The target is the RCK N-terminal domain of the Trk system potassium uptake protein TrkA from Azorhizobium caulinodans.

Target sequence: AKRIIIGGGGNIGLYVAQELEKRNAAARIKVVESNRERAQAIAEGLSRSVVLHGDSLAREILDEAGVADSDTMIALTNDDRVNILSCLLAKQLGAQRILALVNEQGYAGFAHGLGIDAYV

Starting minibinder: NGLKIEFHIIMLDSDGNVVEEIRGEPSEEEMLRVFKDDRRGRRIVREVFRNMKEPPPLPILVAKGVPDKKTVQAVLDVLKALN

All structures here are computed, so every effect on binding is a prediction rather than a measurement.

## Trial 1: I44W

The starting design is the first incumbent, the running best that each trial modifies and is judged against. Its I44, in helix 2, touches target L57, L85 and L89. Is I44W good or bad for predicted binding?

Bad. Tryptophan keeps L85 and L89 but loses L57, suggesting that a broad ring fits these leucines less well than isoleucine does.

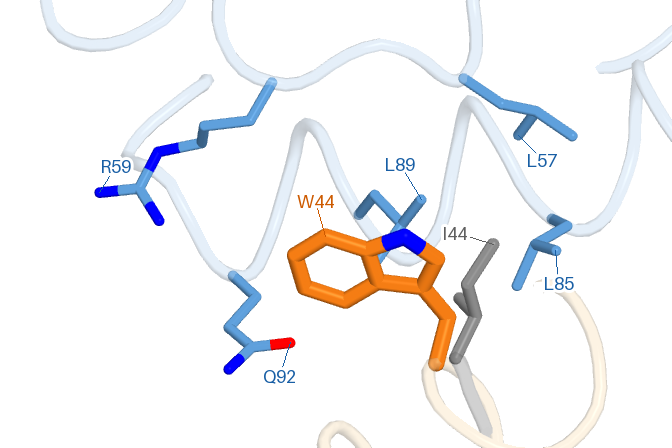
I44W near target L57, L85 and L89, with the old side chain gray, the new one orange and target residues blue. Only one of the repeated predictions is pictured each time, with dashes for its possible hydrogen bonds; the discussion ignores those that don't recur across predictions.

## Trial 2: M11K, P59T, L82M

Binder M11 touches target Y107 and V120, P59 meets target I98 and A100, and L82's backbone hydrogen-bonds to target R97. Is predicted binding enhanced by M11K, P59T and L82M together?

No, it is essentially unaltered, and the incumbent stays. K11 forms a salt bridge with target E104, T59 adds a backbone bond to I98, and M82 rests against R97. Contacts lost elsewhere may offset these.

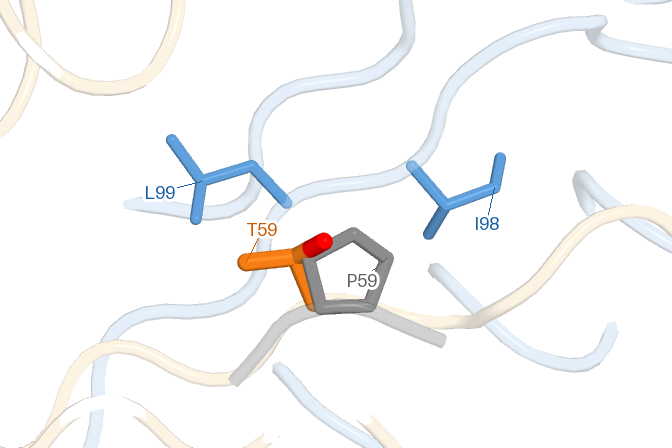
P59T beside target I98 and L99.

## Trial 3: R40D, T71M, V72D

Binder R40, in helix 2, forms a salt bridge with target D55. In helix 3, T71 touches target I12 and L101, and V72 touches I12, Y15 and V16. Would R40D, T71M and V72D be a predicted gain or loss?

A large loss. D40 disengages, M71 keeps only I12, and D72 only Y15. Repulsion from D55 and a charge on a nonpolar patch are plausible causes, though no mutation is isolated.

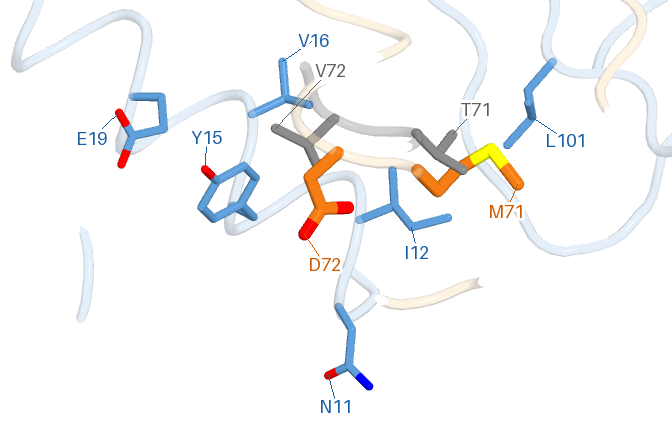
V72D and T71M near target I12, Y15, V16 and L101.

## Trial 4: I9V, L61M, N83Y

Binder I9 touches target Y107, L61 pairs with the target strand at A100 and V102, and terminal N83 hydrogen-bonds to target K2. Are I9V, L61M and N83Y bad news for binding?

No, the prediction is neutral, and none is kept. M61 preserves the pairing, which uses backbone atoms. V9 adds target I116 and Y83 reaches target T72 and R97, without net benefit.

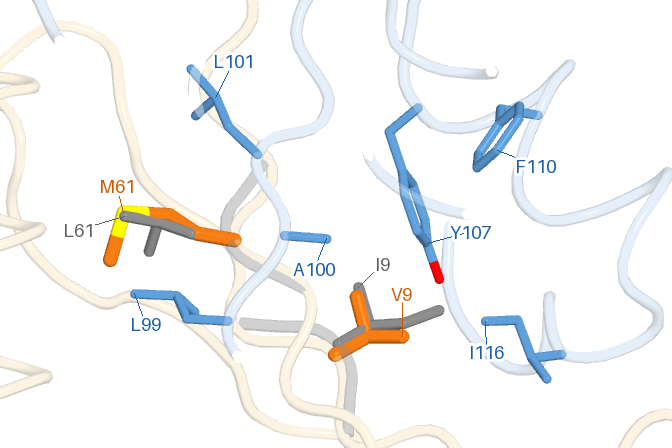
L61M and I9V with target A100, L101, Y107 and I116.

## Trial 5: L79A

Binder L79, in helix 3, lies against target I74 and L99. Is the L79A variant expected to bind worse?

Yes, worse. Alanine gives up both contacts, and a new backbone bond to target R97 apparently cannot replace the leucine's nonpolar bulk.

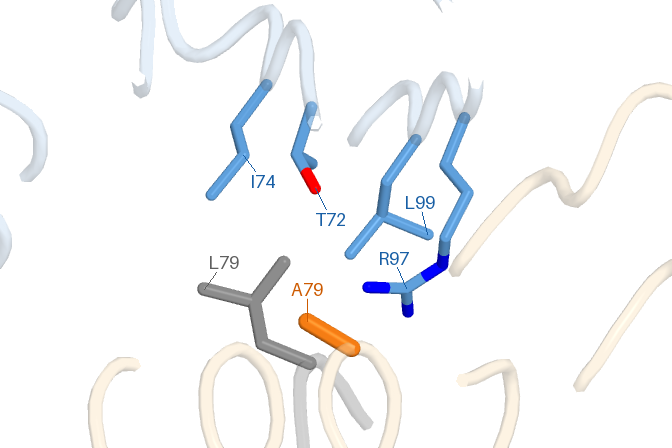
L79A near target I74, R97 and L99.

## Trial 6: P56E

Binder P56, in strand 3, touches target K91. Is P56E expected to keep, gain or lose binding?

It is likely to keep it, and the incumbent stands. Glutamate forms salt bridges with target K91 and R97, but their attraction may only repay the cost of stripping water from the charges.

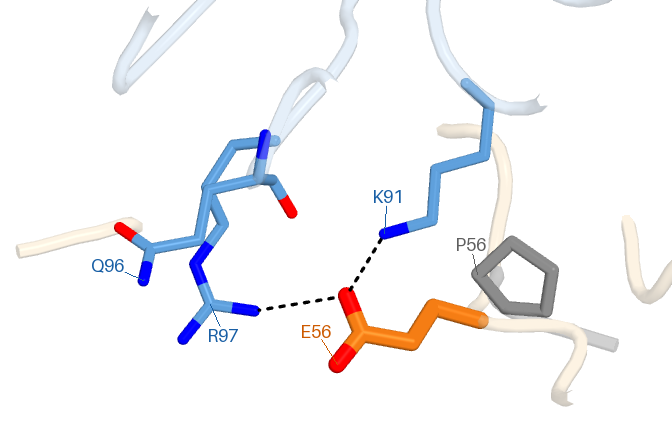
P56E with target K91 and R97.

## Trial 7: M11W, V75I

Binder M11, in strand 1, meets target Y107 and V120, while V75, in helix 3, meets target V16. Are M11W and V75I good or bad for predicted binding?

Neither, so both are left behind. W11 extends to target A118 and Y119, and I75 to target L76. Extra bulk seems tolerated here but unrewarded.

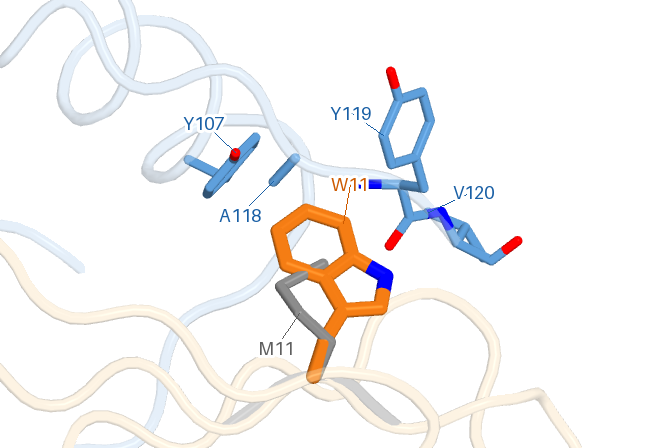
M11W with target Y107, A118, Y119 and V120.

## Trial 8: V34I, V48A, L79A

In the binder's helices, V34 contacts target R81, F110, G113 and L114, V48 contacts L88, and L79 contacts I74 and L99. Do V34I, V48A and L79A enhance predicted binding?

No, it is greatly diminished. I34 keeps F110 and L114, but both alanines merely graze the target. L79A probably contributes, since it is unfavorable alone, but the others' shares are unclear.

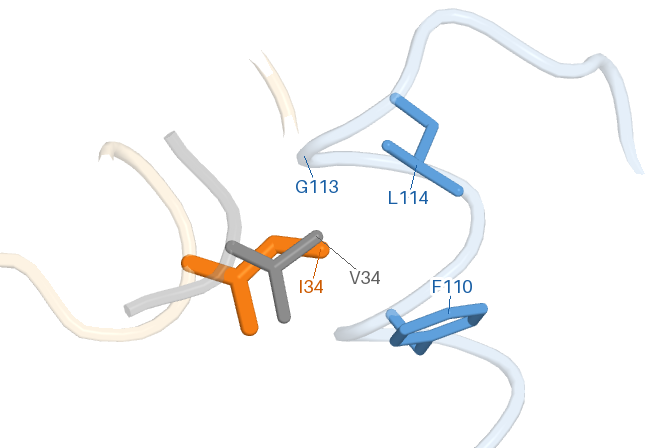
V34I beside target F110, G113 and L114.

## Trial 9: G41F, M52S

Binder G41, in helix 2, just brushes target L85, and loop residue M52 lies against target K91 and Q92. Would G41F with M52S be a gain or a loss?

A predicted loss. F41 reaches target L57, R81, V82 and L85, while S52 only skims Q92. Losing methionine's reach may outweigh the added ring, or the ring itself may fit poorly.

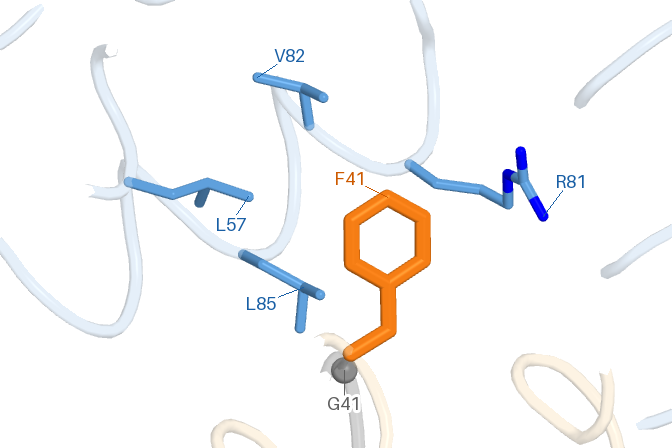
G41F among target L57, R81, V82 and L85.

## Trial 10: M31L, V34I, A63V

Binder M31 and V34, in helix 1, both touch target F110, and A63's backbone bonds to target V102. Do M31L, V34I and A63V spell trouble for binding?

No, predicted binding holds level, and the incumbent remains. L31 makes only faint contact, I34 keeps valine's partners, and V63 adds target L101 and a backbone bond to E104. Small gains and losses may cancel.

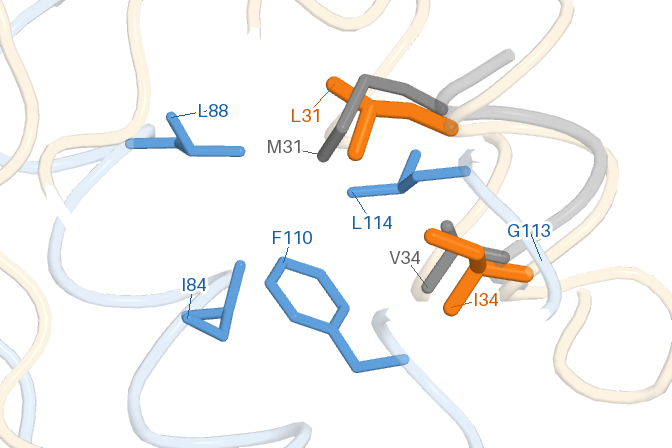
V34I and M31L near target F110, G113 and L114.

## Trial 11: V34I, V78I

Binder V34 contacts target R81, F110, G113 and L114, and V78, in helix 3, touches target L99. Is a variant with V34I and V78I predicted to bind worse?

No, about equally, and it is not adopted. I34 retains only F110, and I78 still meets L99, so the extra carbons find no new partners.

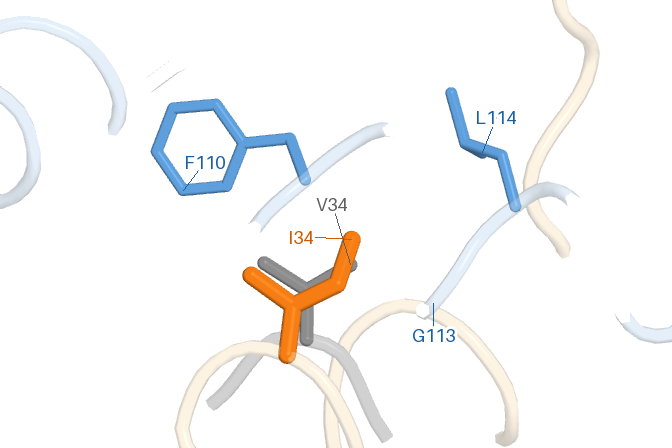
V34I with target F110, G113 and L114.

## Trial 12: V48A

Binder V48, in helix 2, rests on target L88. Should V48A be expected to keep, gain or lose binding?

It is likely to gain, and becomes the incumbent. Alanine still touches L88, and the contacts do not explain the improvement. The same mutation appears in trial 8, so a combination's result need not apply to each member.

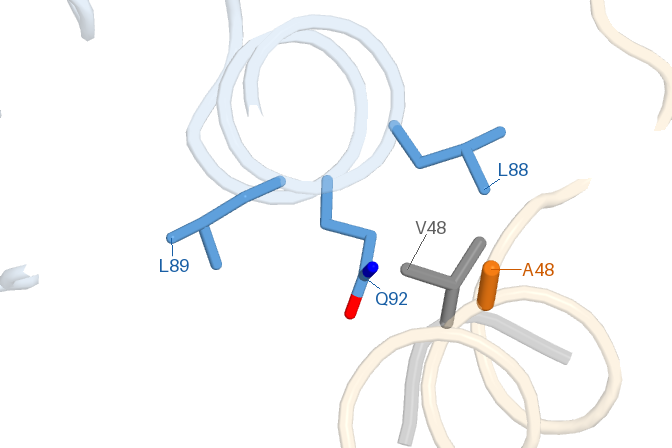
V48A near target L88, L89 and Q92.

## Trial 13: P59T, T71I

Binder P59, in strand 3, touches target I98 and bonds to A100, while T71 meets target I12 and L101. Are P59T and T71I good or bad for predicted binding?

Neither good nor bad, so the incumbent stays. Threonine has the backbone NH that proline lacks, and T59 bonds to I98. I71 keeps the same neighbors.

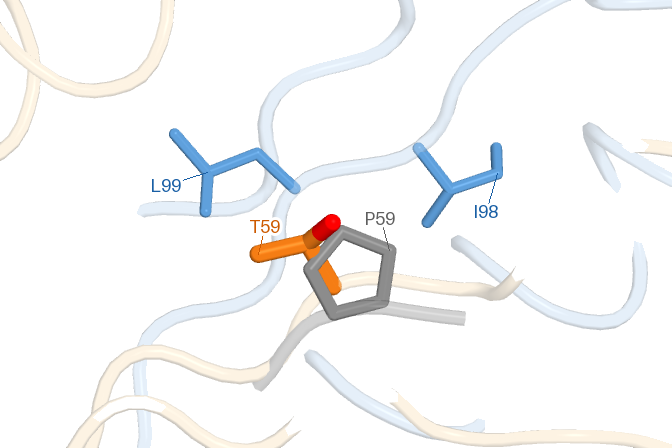
P59T alongside target I98 and L99.

## Trial 14: P59T

Binder P59 still meets target I98 and A100. Is predicted binding enhanced by P59T alone?

No, it is probably diminished. T59 again bonds to I98 and touches target L99, so the extra backbone bond evidently guarantees no gain. Losing proline's rigidity may carry a cost.

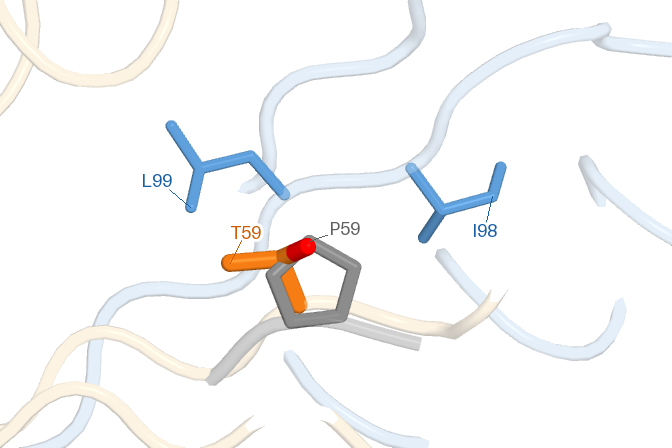
P59T next to target I98 and L99.

## Trial 15: M52P

Binder M52 reaches from its loop to target K91 and Q92. Would M52P be a gain or a loss for predicted binding?

A loss. Proline makes no lasting contact with the target. Together with trial 9, this suggests that a long, flexible side chain suits the loop.

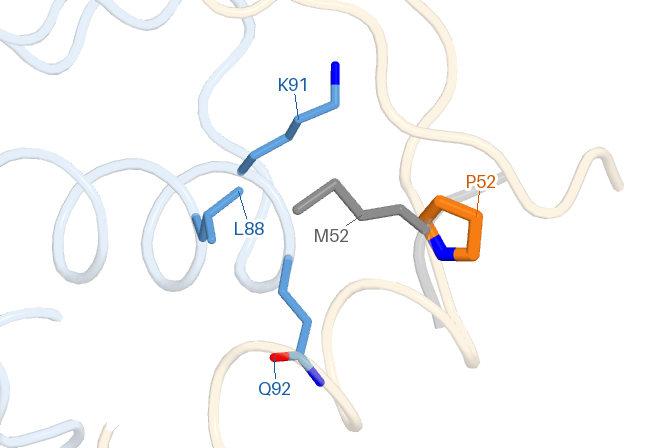
M52P near target L88, K91 and Q92.

## Trial 16: P26I, A48V, L82M

Binder P26, in strand 2, touches target L114, A48 touches target L88, and L82's backbone bonds to target R97. Are P26I, A48V and L82M bad news for binding?

No, mildly good news: predicted binding rises slightly. All three enter the incumbent, undoing V48A. I26 spans target F110 and L114, V48 keeps L88, and M82 adds packing against R97. Fuller nonpolar coverage may help, but no single mutation can take the credit.

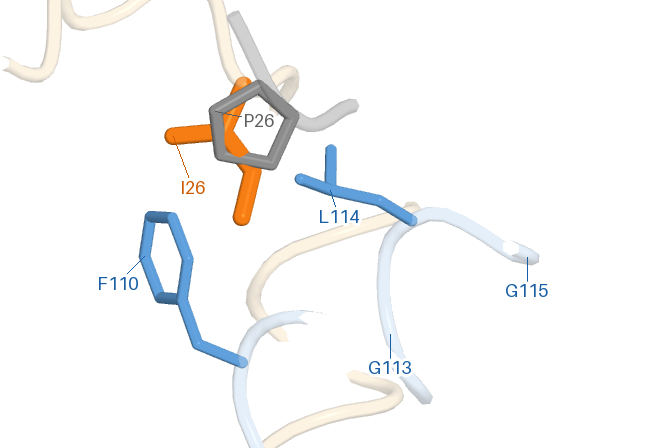
P26I beside target F110 and L114.

## Trial 17: P56I, P59T

In binder strand 3, P56 touches target K91, and P59 meets target I98, L99 and A100. Is a variant with P56I and P59T expected to bind worse?

No, slightly better, and it becomes the incumbent. I56 keeps K91, and T59 adds the backbone bond to I98. That bond accompanies no gain in earlier trials, so the benefit may depend on I56 or the changed background.

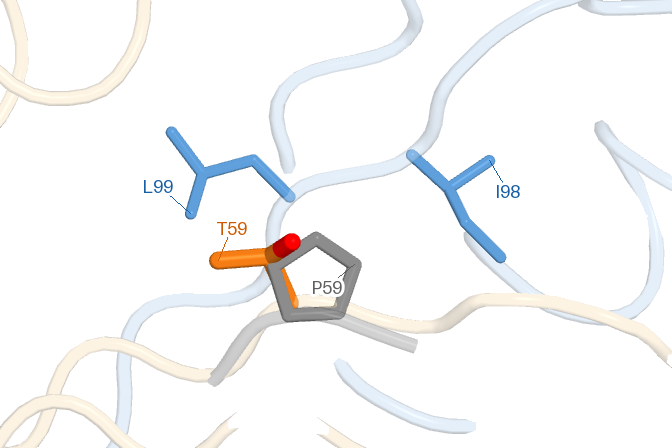
P59T with target I98 and L99.

## Trial 18: V75S

Binder V75 sits against target V16. Is V75S likely to keep, gain or lose binding?

It is predicted to keep it, and valine stays. Serine only brushes target V16, I74, L76 and L99. As in trial 7, this position appears tolerant.

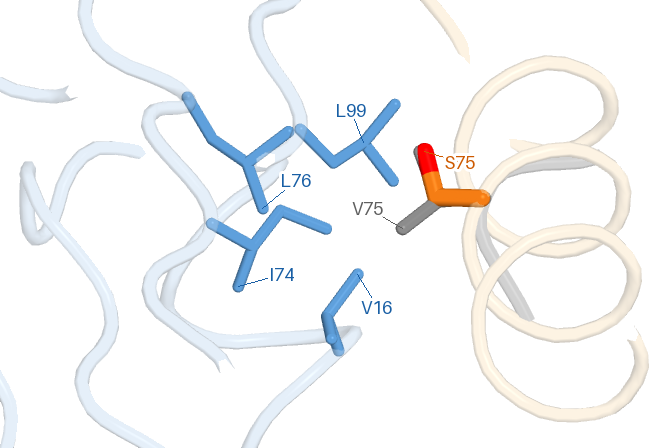
V75S among target V16, I74, L76 and L99.

## Trial 19: I26T

Binder I26 covers target F110 and L114. Is I26T good or bad for predicted binding?

Neither, and isoleucine stays. Threonine keeps L114 but loses F110, suggesting that reaching F110 from here is not essential.

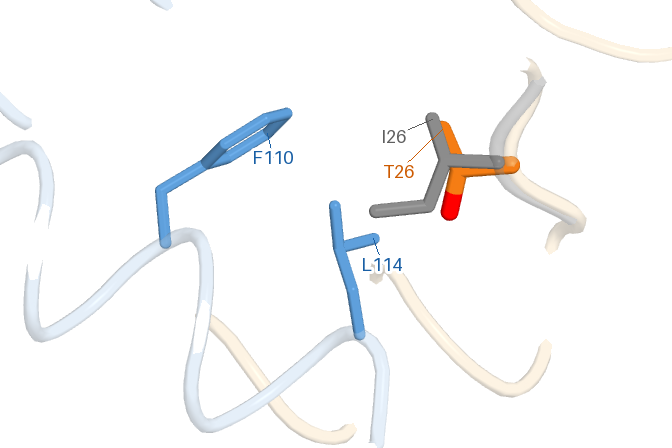
I26T beside target F110 and L114.

## The overall best

The best design comes from trial 17 and differs from the start by P26I, P56I, P59T and L82M. Its predicted binding is far better than the start's, and its interface is modeled with confidence.

Final sequence: NGLKIEFHIIMLDSDGNVVEEIRGEISEEEMLRVFKDDRRGRRIVREVFRNMKEPIPLTILVAKGVPDKKTVQAVLDVLKAMN

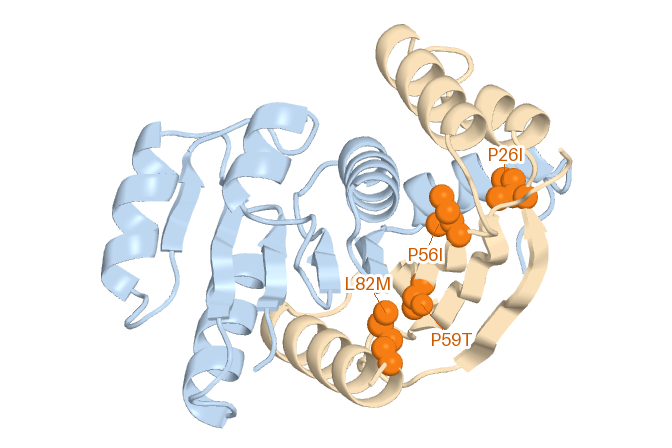
The final complex, with the target pale blue, the binder pale orange and side chains that differ from the start as orange spheres.

The predictions favor a binder whose strand at positions 59 to 63 pairs with the backbone of target I98, A100 and V102, flanked by nonpolar side chains. Binder F7, I9, I26 and V34 gather around target F110, while F35, I44 and V48 cover the helix bearing target L85 and L88. Binder V72, L76 and L79 line the surface formed by target I12, V16, L20 and I74. Binder R40, E47 and K64 complement the charges of target D55, R59 and E104.

Single mutations favor isoleucine over tryptophan at binder position 44, leucine over alanine at 79, and methionine over proline at 52, although M52 makes no persistent contact in the final model. Positions 11, 26 and 75 appear more forgiving, 48 accepts alanine or valine, and T59 is favored only in combination. The predictions also argue against putting aspartate at both 40 and 72, and against assuming that added bulk or salt bridges will strengthen binding.